# Interface mutations in a nanobody directed at an Acidobacteriota carrier domain-containing protein

The nanobody covers a largely helical patch on a carrier domain-containing protein from Acidobacteriota, where proline and valine lie among polar and charged side chains. All structures and outcomes here are computed, and none rests on a binding measurement.

Target sequence (possibly one domain of the protein): MLDWTMGLDLVEIVMRTEEEFDIEISDPEAEAIKTPGELINFVKTRPEVVRQELKEEEIRNRIWSILEDELGIKREEWTDNSRFIEDMNAG

Starting nanobody: QVQLQESGGGSVQAGGSLRLSCVASGSISSFAVLDWYRQAPGKQRELVAGITGDGGTDYGDFVKGRFTISRDNAKNTVYLQMDSLKPEDTAVYYCAAYRIDDSGNTPSYWGHGTQVTVSS

The two are predicted to dock like this:
């Protein structure tokens, strides 16, 4: 179960990421992920993902597509280091 | 060409523990994923656990927290700590590795396997 302090947008982002890549993200892991770059790095290092031979660029593109949908943003206005809560209003 | 050699298998009573080791002839930091698989007679080979260089891990559903994969880069070794063993865990256990540049869903290298037998 995700930390109650996470916003609904972050819950949806985590759930869609799990579904998209067929992985599990534990509550402590989700709590530690604060930026798009951290989410991308988490996904790309999962053995399940590494075995599928997905390129980092494709992982990045799929994650940013999820972020655009859930946050109502345009990818080019933000960076991998933008913070979900403080910068991107994912609260 | 990389060689993988498993050890640590054997016979144990249910509830017991074993620690499997897999030693690589080259640096394990050159592999994208190091896996343990198992195969019981008459069954398909199945994933037990995997670990990446960054420490990400996954486990087969049947593990249920009983096994732990780990690695020691200095010894070029990957381990599988197996606790609370059940007779259903009886199988040949294989170490396997994916190269960083591999393009398939199949490991590039396989060990010869080590037998684990768990008796009631």
């Amino acid at each position: 179960m995700l930390d109650w302090t996470m916003g609904l947008d972050l819950v949806e982002i985590v759930m869609r990421t799990e579904e998209e890549f067929d992985i599990e993200i534990s509550d402590p892991e989700a709590e530690a992920i604060k930026t798009p770059g951290e989410l991308i790095n988490f996904v790309k290092t999962r053995p399940e993902v590494v075995r599928q031979e997905l390129k980092e660029e494709e992982i990045r593109n799929r994650i940013w597509s999820i972020l655009e949908d859930e946050l109502g943003i345009k990818r080019e206005e933000w960076t991998d280091n933008s913070r979900f809560i403080e910068d991107m209003n994912a609260g | 060409q990389v060689q993988l050699q498993e050890s640590g298998g054997g016979s144990v009573q249910a509830g017991g523990s074993l620690r499997l080791s897999c030693v690589a002839s080259g640096s394990i930091s050159s592999f994208a994923v190091l896996d343990w698989y198992r195969q019981a007679p008459g069954k398909q080979r199945e994933l037990v656990a995997g670990i990446t260089g960054d420490g990400g891990t996954d486990y087969g559903d049947f593990v249920k927290g009983r096994f732990t994969i780990s690695r020691d880069n200095a010894k070029n070794t990957v381990y599988l700590q197996m606790d609370s063993l059940k007779p259903e865990d009886t199988a040949v256990y294989y170490c396997a590795a994916y190269r960083i540049d591999d393009s398939g869903n199949t490991p590039s290298y396989w060990g010869h396997g080590t037998q684990v037998t768990v008796s009631s």

Numbering is sequential along each chain and follows no antibody scheme. All mutations are in the binder, and target residues are identified as such.

In the starting design, which is the first running best, D35 (CDR1) and D58 (CDR2) form salt bridges with target R51, while L47 (framework) and Y98 (CDR3) lie against it. V33 (CDR1) covers target P47, V50 and R51, and CDR2 runs alongside target T45 to E48.

## D35R+Y98A+D102N

When introduced into this binder, D35R+Y98A+D102N impairs predicted binding. D35R replaces a salt-bridge partner of target R51 with a like charge, and Y98A removes the ring resting against that arginine. D102 in CDR3 only grazes target E53. The variant cannot be placed reliably, so disruption around target R51 is an inference from the old contacts.

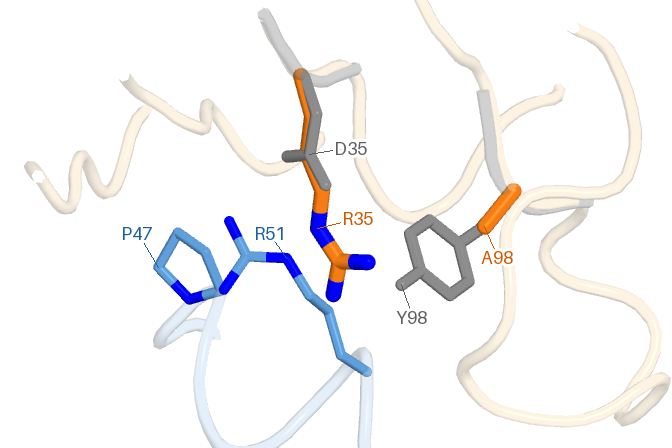
D35R+Y98A overlaid on the earlier pose near target P47 and R51, with old side chains gray, new ones orange and target residues blue. Here and below, any dashes link polar atoms that lie close in one sampled model; some don't hold up in repeat predictions, and the text doesn't count them.

## V33L+I100F+N105D

The modelled interface of V33L+I100F+N105D is better than that of the running best. L33 retains valine's contacts with target P47, V50 and R51, and its extra carbon may improve the fit. In CDR3, neither I100 nor F100 makes a consistent contact. N105 only brushes target R51 and Q52, whereas D105 forms a backbone hydrogen bond to target E53. The contributions cannot be separated, and all three mutations are carried forward.

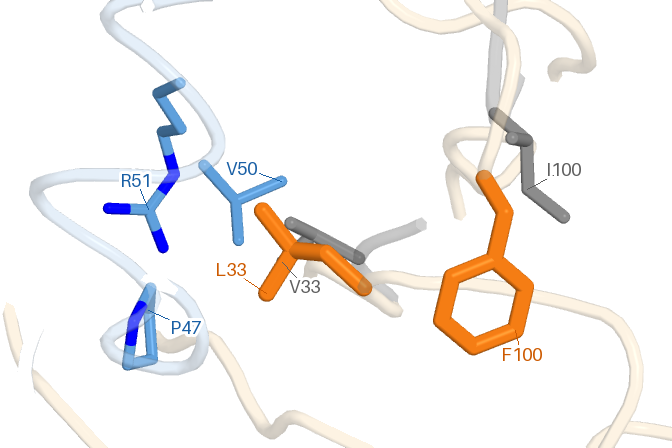
V33L+I100F with target P47, V50 and R51.

## L33K+G104N

The predicted interaction between the target and L33K+G104N suffers greatly. Lysine brings a positive charge to where leucine meets nonpolar target P47 and V50 and positive target R51, a likely mismatch. G104 in CDR3 has only marginal contact with target E53, though its flexibility may matter. The new contacts are uncertain, and the variant is discarded.

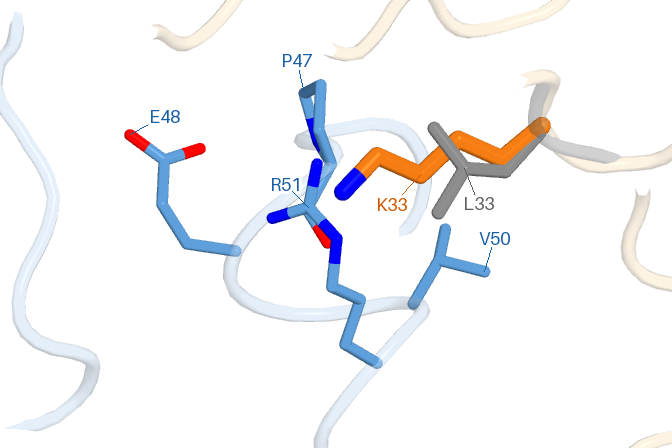
L33K overlaid on the earlier pose, with target P47, E48, V50 and R51.

## D54G+D58E

In D54G+D58E, recognition of the target is predicted to be far poorer. In CDR2, glycine removes the side chain that rests on target T45. D58 bridges to target R51 while lying against target P47 and the like-charged E48, and the longer glutamate may fit this arrangement badly despite keeping the charge. No dependable pose confirms this, and neither mutation is kept.

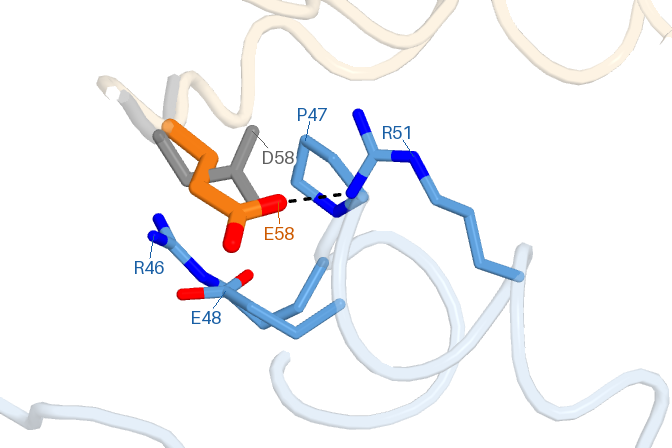
D58E with target R46, P47, E48 and R51.

## T52Y+G56L

On this prediction, T52Y+G56L would make binding much weaker. T52 in CDR2 hydrogen-bonds to the backbone of target T45 and contacts target T45 and P47, while G56 skims target R46 and P47. Enlarging both residues so near the surface may crowd the loop, but the variant's placement is unresolved. The running best stands.

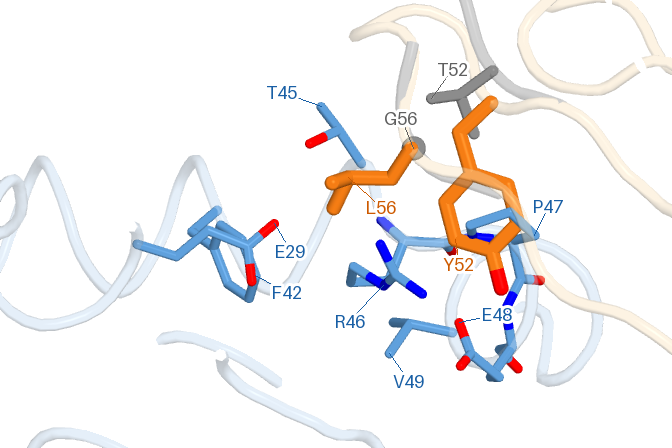
T52Y+G56L overlaid on the earlier pose, with target E29, F42 and T45 to V49.

## A32R+D54Y+Y98H

Introducing A32R+D54Y+Y98H weakens predicted binding. A32 in CDR1, at the fringe of target V50, becomes long and charged, and D54, against target T45, becomes bulky. Histidine at position 98 offers target R51 a smaller, more polar ring. Without a reliable pose, none can be singled out, and all are dropped.

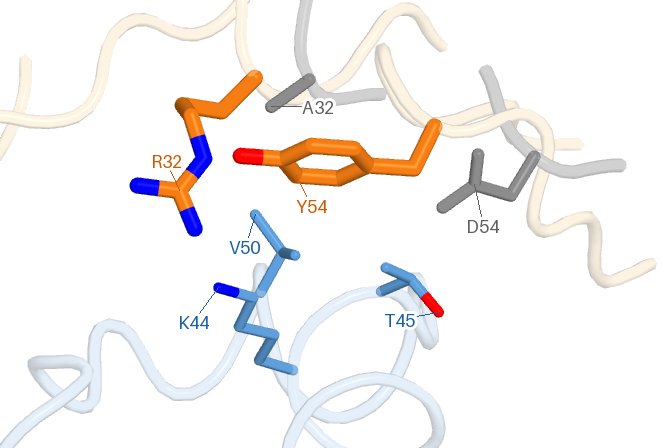
A32R+D54Y with target K44, T45 and V50.

## A32K+I51L+D54N

The computed interface of A32K+I51L+D54N is worse than that of the running best. A32 and the CDR2 residue I51 make only glancing contact with target V50 and P47, respectively, and D54 rests on target T45. As in the preceding variant, the binder gains a positive charge and loses a negative one, which may be unfavorable near target K44. The new contacts are undetermined, and the variant is set aside.

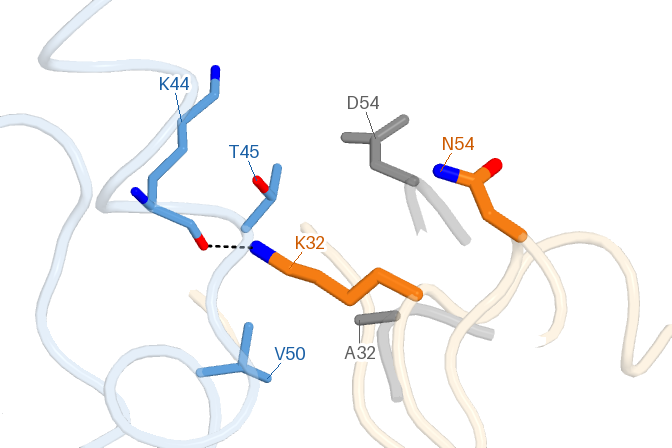
A32K+D54N with target K44, T45 and V50.

## D58S+Y98E

The modelled interaction between the target and D58S+Y98E suffers severely. Serine cannot replace the salt bridge from D58 to target R51, and glutamate lacks the flat face that Y98 presents to it. An acid at position 98 apparently does not compensate, although no trustworthy pose shows why. Neither mutation is retained.

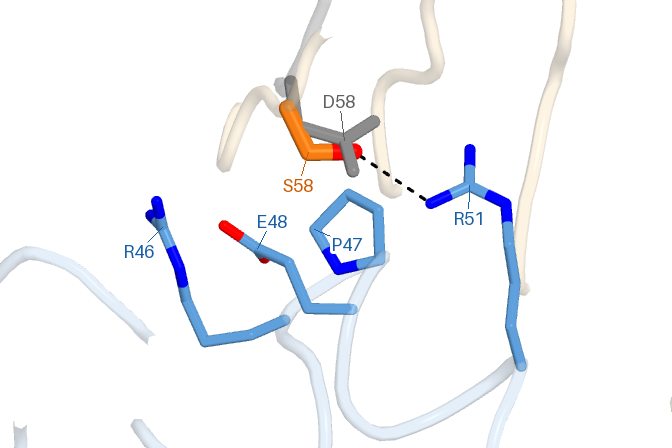
D58S with target R46, P47, E48 and R51.

## L33F+D58H

In L33F+D58H, predicted recognition of the target is much poorer. Histidine again removes an acidic partner of target R51, and a rigid phenyl ring may not fit where leucine meets target P47, V50 and R51. Both explanations are tentative because the binding mode is uncertain. The running best is unchanged.

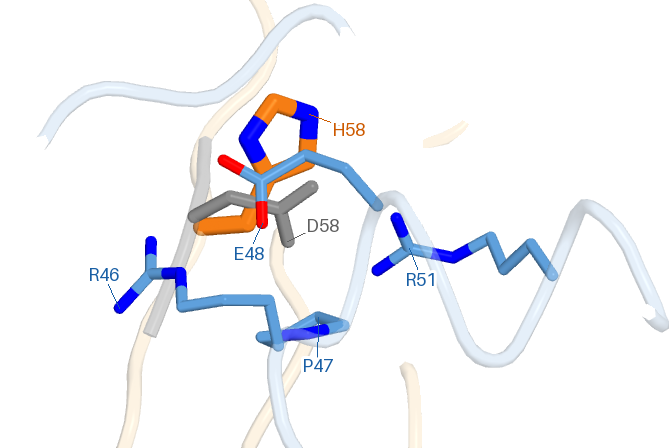
D58H overlaid on the earlier pose, with target R46, P47, E48 and R51.

## G50Q+T57Y

By this prediction, G50Q+T57Y would weaken binding sharply. G50 in CDR2 lies just within reach of target P47 and R51, possibly leaving no room for glutamine. T57 makes a backbone hydrogen bond to target R46, which tyrosine could in principle keep unless the loop moves. The variant has no well-defined placement and is dropped.

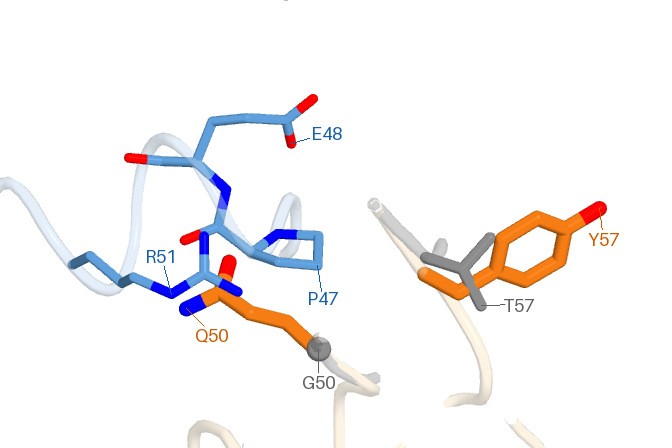
G50Q+T57Y overlaid on the earlier pose, with target P47, E48 and R51.

## L33V+T52H

When introduced into the running best, L33V+T52H greatly impairs predicted binding. Position 33 reverts to the shorter valine beside target P47, V50 and R51. Histidine removes the threonine hydroxyl that bonds to the backbone of target T45, perhaps without offering enough nonpolar contact in return. The new contacts cannot be assigned, and neither mutation is kept.

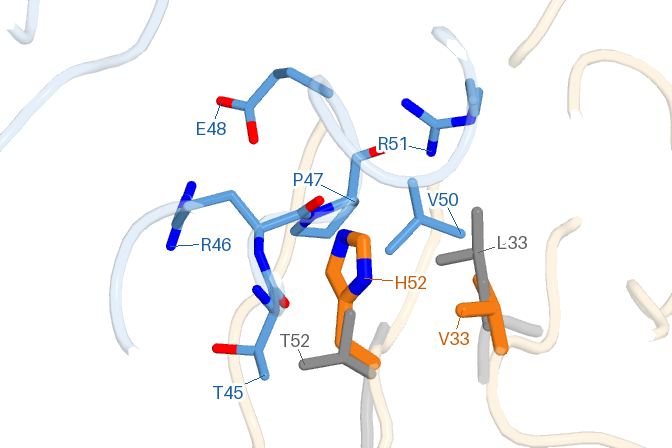
L33V+T52H overlaid on the earlier pose, with target T45 to E48, V50 and R51.

## T52F+G55L

The predicted interface of T52F+G55L is far better than that of the running best. F52 gives up threonine's contacts with target T45, including the hydrogen bond, but stays against target P47, whose ring suits an aromatic partner. Position 55 in CDR2 has no consistent contact before or after.

The binder also shifts. D54 leaves target T45, T57 loses its hydrogen bond to target R46, and D58 leaves target P47. In exchange, Y98 gains contact with target V50 and E53, and F100 reaches target K44. The benefit may come from this redistribution toward CDR3. A ring at position 52 is no guarantee, since the tyrosine and histidine variants, with different accompanying mutations, fare poorly. T52F and G55L are carried forward together.

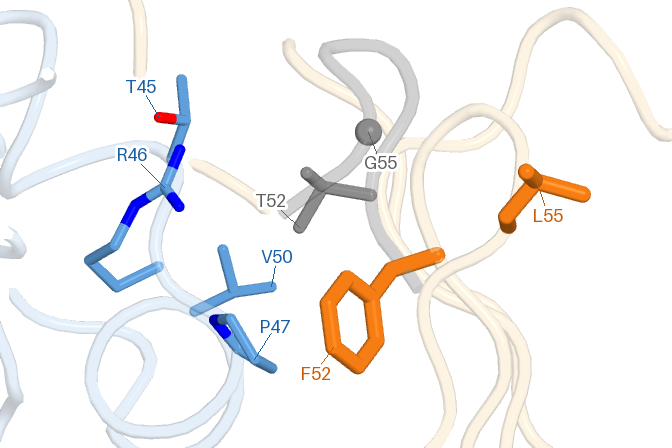
T52F+G55L with target T45, R46, P47 and V50.

## D35N+S103Y

The computed interaction between the target and D35N+S103Y suffers heavily. Asparagine preserves the size of D35 but cannot form its salt bridge with target R51, suggesting that charge matters here. However, tyrosine also adds bulk in CDR3, where S103 only grazes target E56, and the uncertain pose leaves both causes open. The variant is discarded.

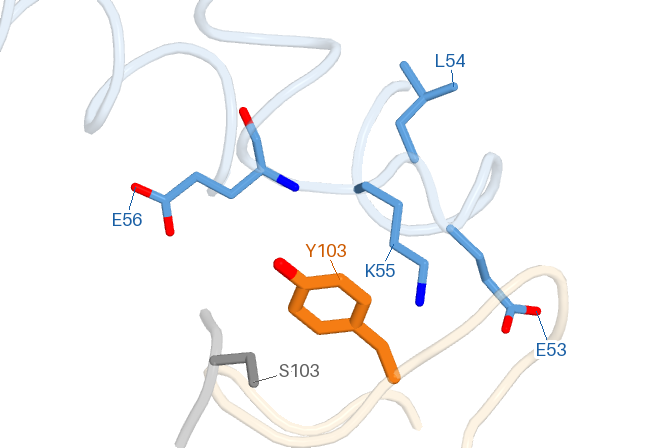
S103Y overlaid on the earlier pose, with target E53, L54, K55 and E56.

## D58F+F100W

In D58F+F100W, recognition of the target is expected to be far poorer. D58F removes a salt bridge to target R51. F100 now lies against target K44 and T45, where tryptophan may be too large. No reliable pose emerges, and the running best stands.

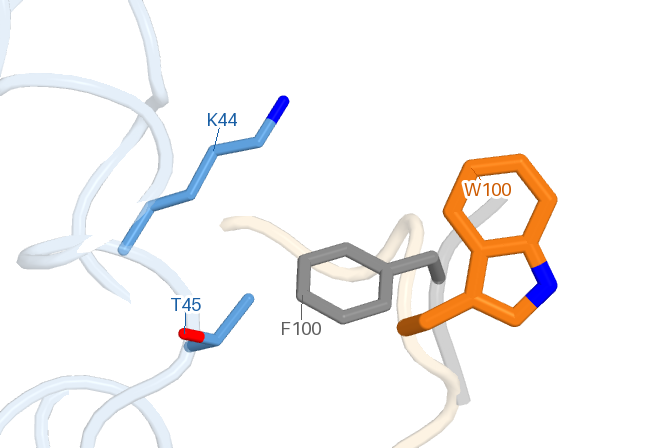
F100W overlaid on the earlier pose, with target K44 and T45.

## T106V+P107D

On this prediction, T106V+P107D would make binding stronger. In CDR3, valine swaps threonine's hydroxyl for a methyl group, keeping contact with target V50 and adding target E53. P107 only brushes target E53, and D107 has no persistent contact. G104 gains a backbone hydrogen bond to target K44, while S108 loses one to target E53. Better nonpolar packing, a loop freed from proline, or both may be responsible. Both mutations are carried forward.

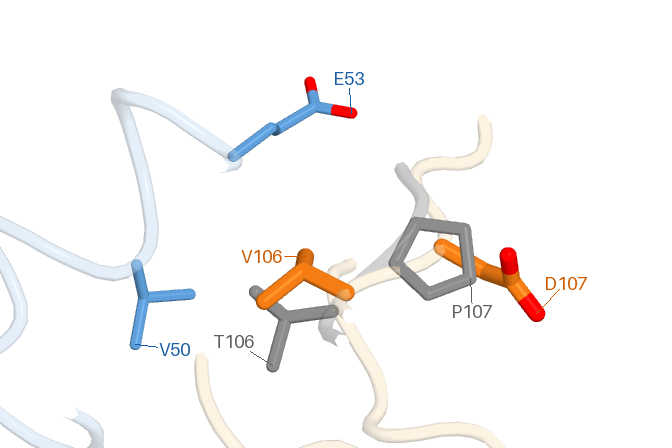
T106V+P107D with target V50 and E53.

## D35G+D58L

Introducing D35G+D58L severely impairs predicted binding. Both aspartates form salt bridges with target R51, and neither glycine nor leucine can balance its charge. This loss is the likely cause, although the variant cannot be positioned with confidence. Neither mutation is retained.

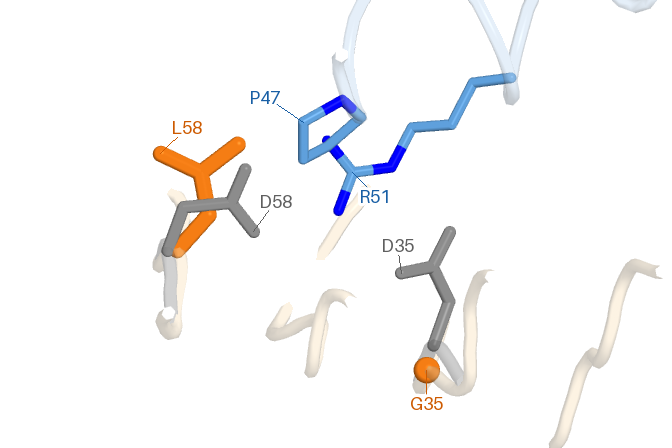
D35G+D58L overlaid on the earlier pose, with target P47 and R51.

## V33L+T52F+G55L+I100F+N105D+T106V+P107D

The overall best design combines these mutations. Its predicted binding is far better than that of the starting nanobody, and its interface is modelled with confidence.

Final nanobody: QVQLQESGGGSVQAGGSLRLSCVASGSISSFALLDWYRQAPGKQRELVAGIFGDLGTDYGDFVKGRFTISRDNAKNTVYLQMDSLKPEDTAVYYCAAYRFDDSGDVDSYWGHGTQVTVSS

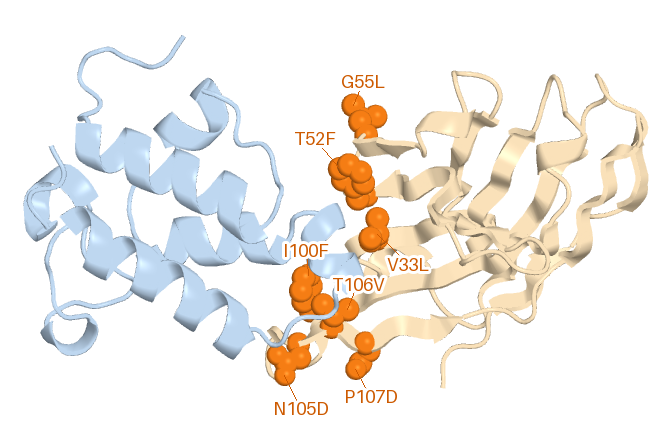
The whole final complex, with the target pale blue, the binder pale orange and side chains that differ from the start as orange spheres.

The predictions favor a binder organized around target R51, with aspartates at positions 35 and 58 supplying salt bridges and L47 and Y98 packing against the arginine. Beside this center, they favor nonpolar side chains: L33 and F52 on target P47, and L33, Y98 and V106 on target V50.

CDR3 extends the modelled interface. F100 lies against target K44 and T45, G104 makes a backbone hydrogen bond to target K44, and S108 hydrogen-bonds to target E53 despite losing its earlier backbone bond. An acid suits position 105, where aspartate forms a salt bridge with target K55 and a hydrogen bond to the backbone of target E56.

The predictions disfavor variants that replace D35, D58 or Y98, even conservatively, put positive charge at positions 32 or 33, or enlarge G50, G56 or G104. Because every variant combines mutations, these preferences for individual positions remain inferences.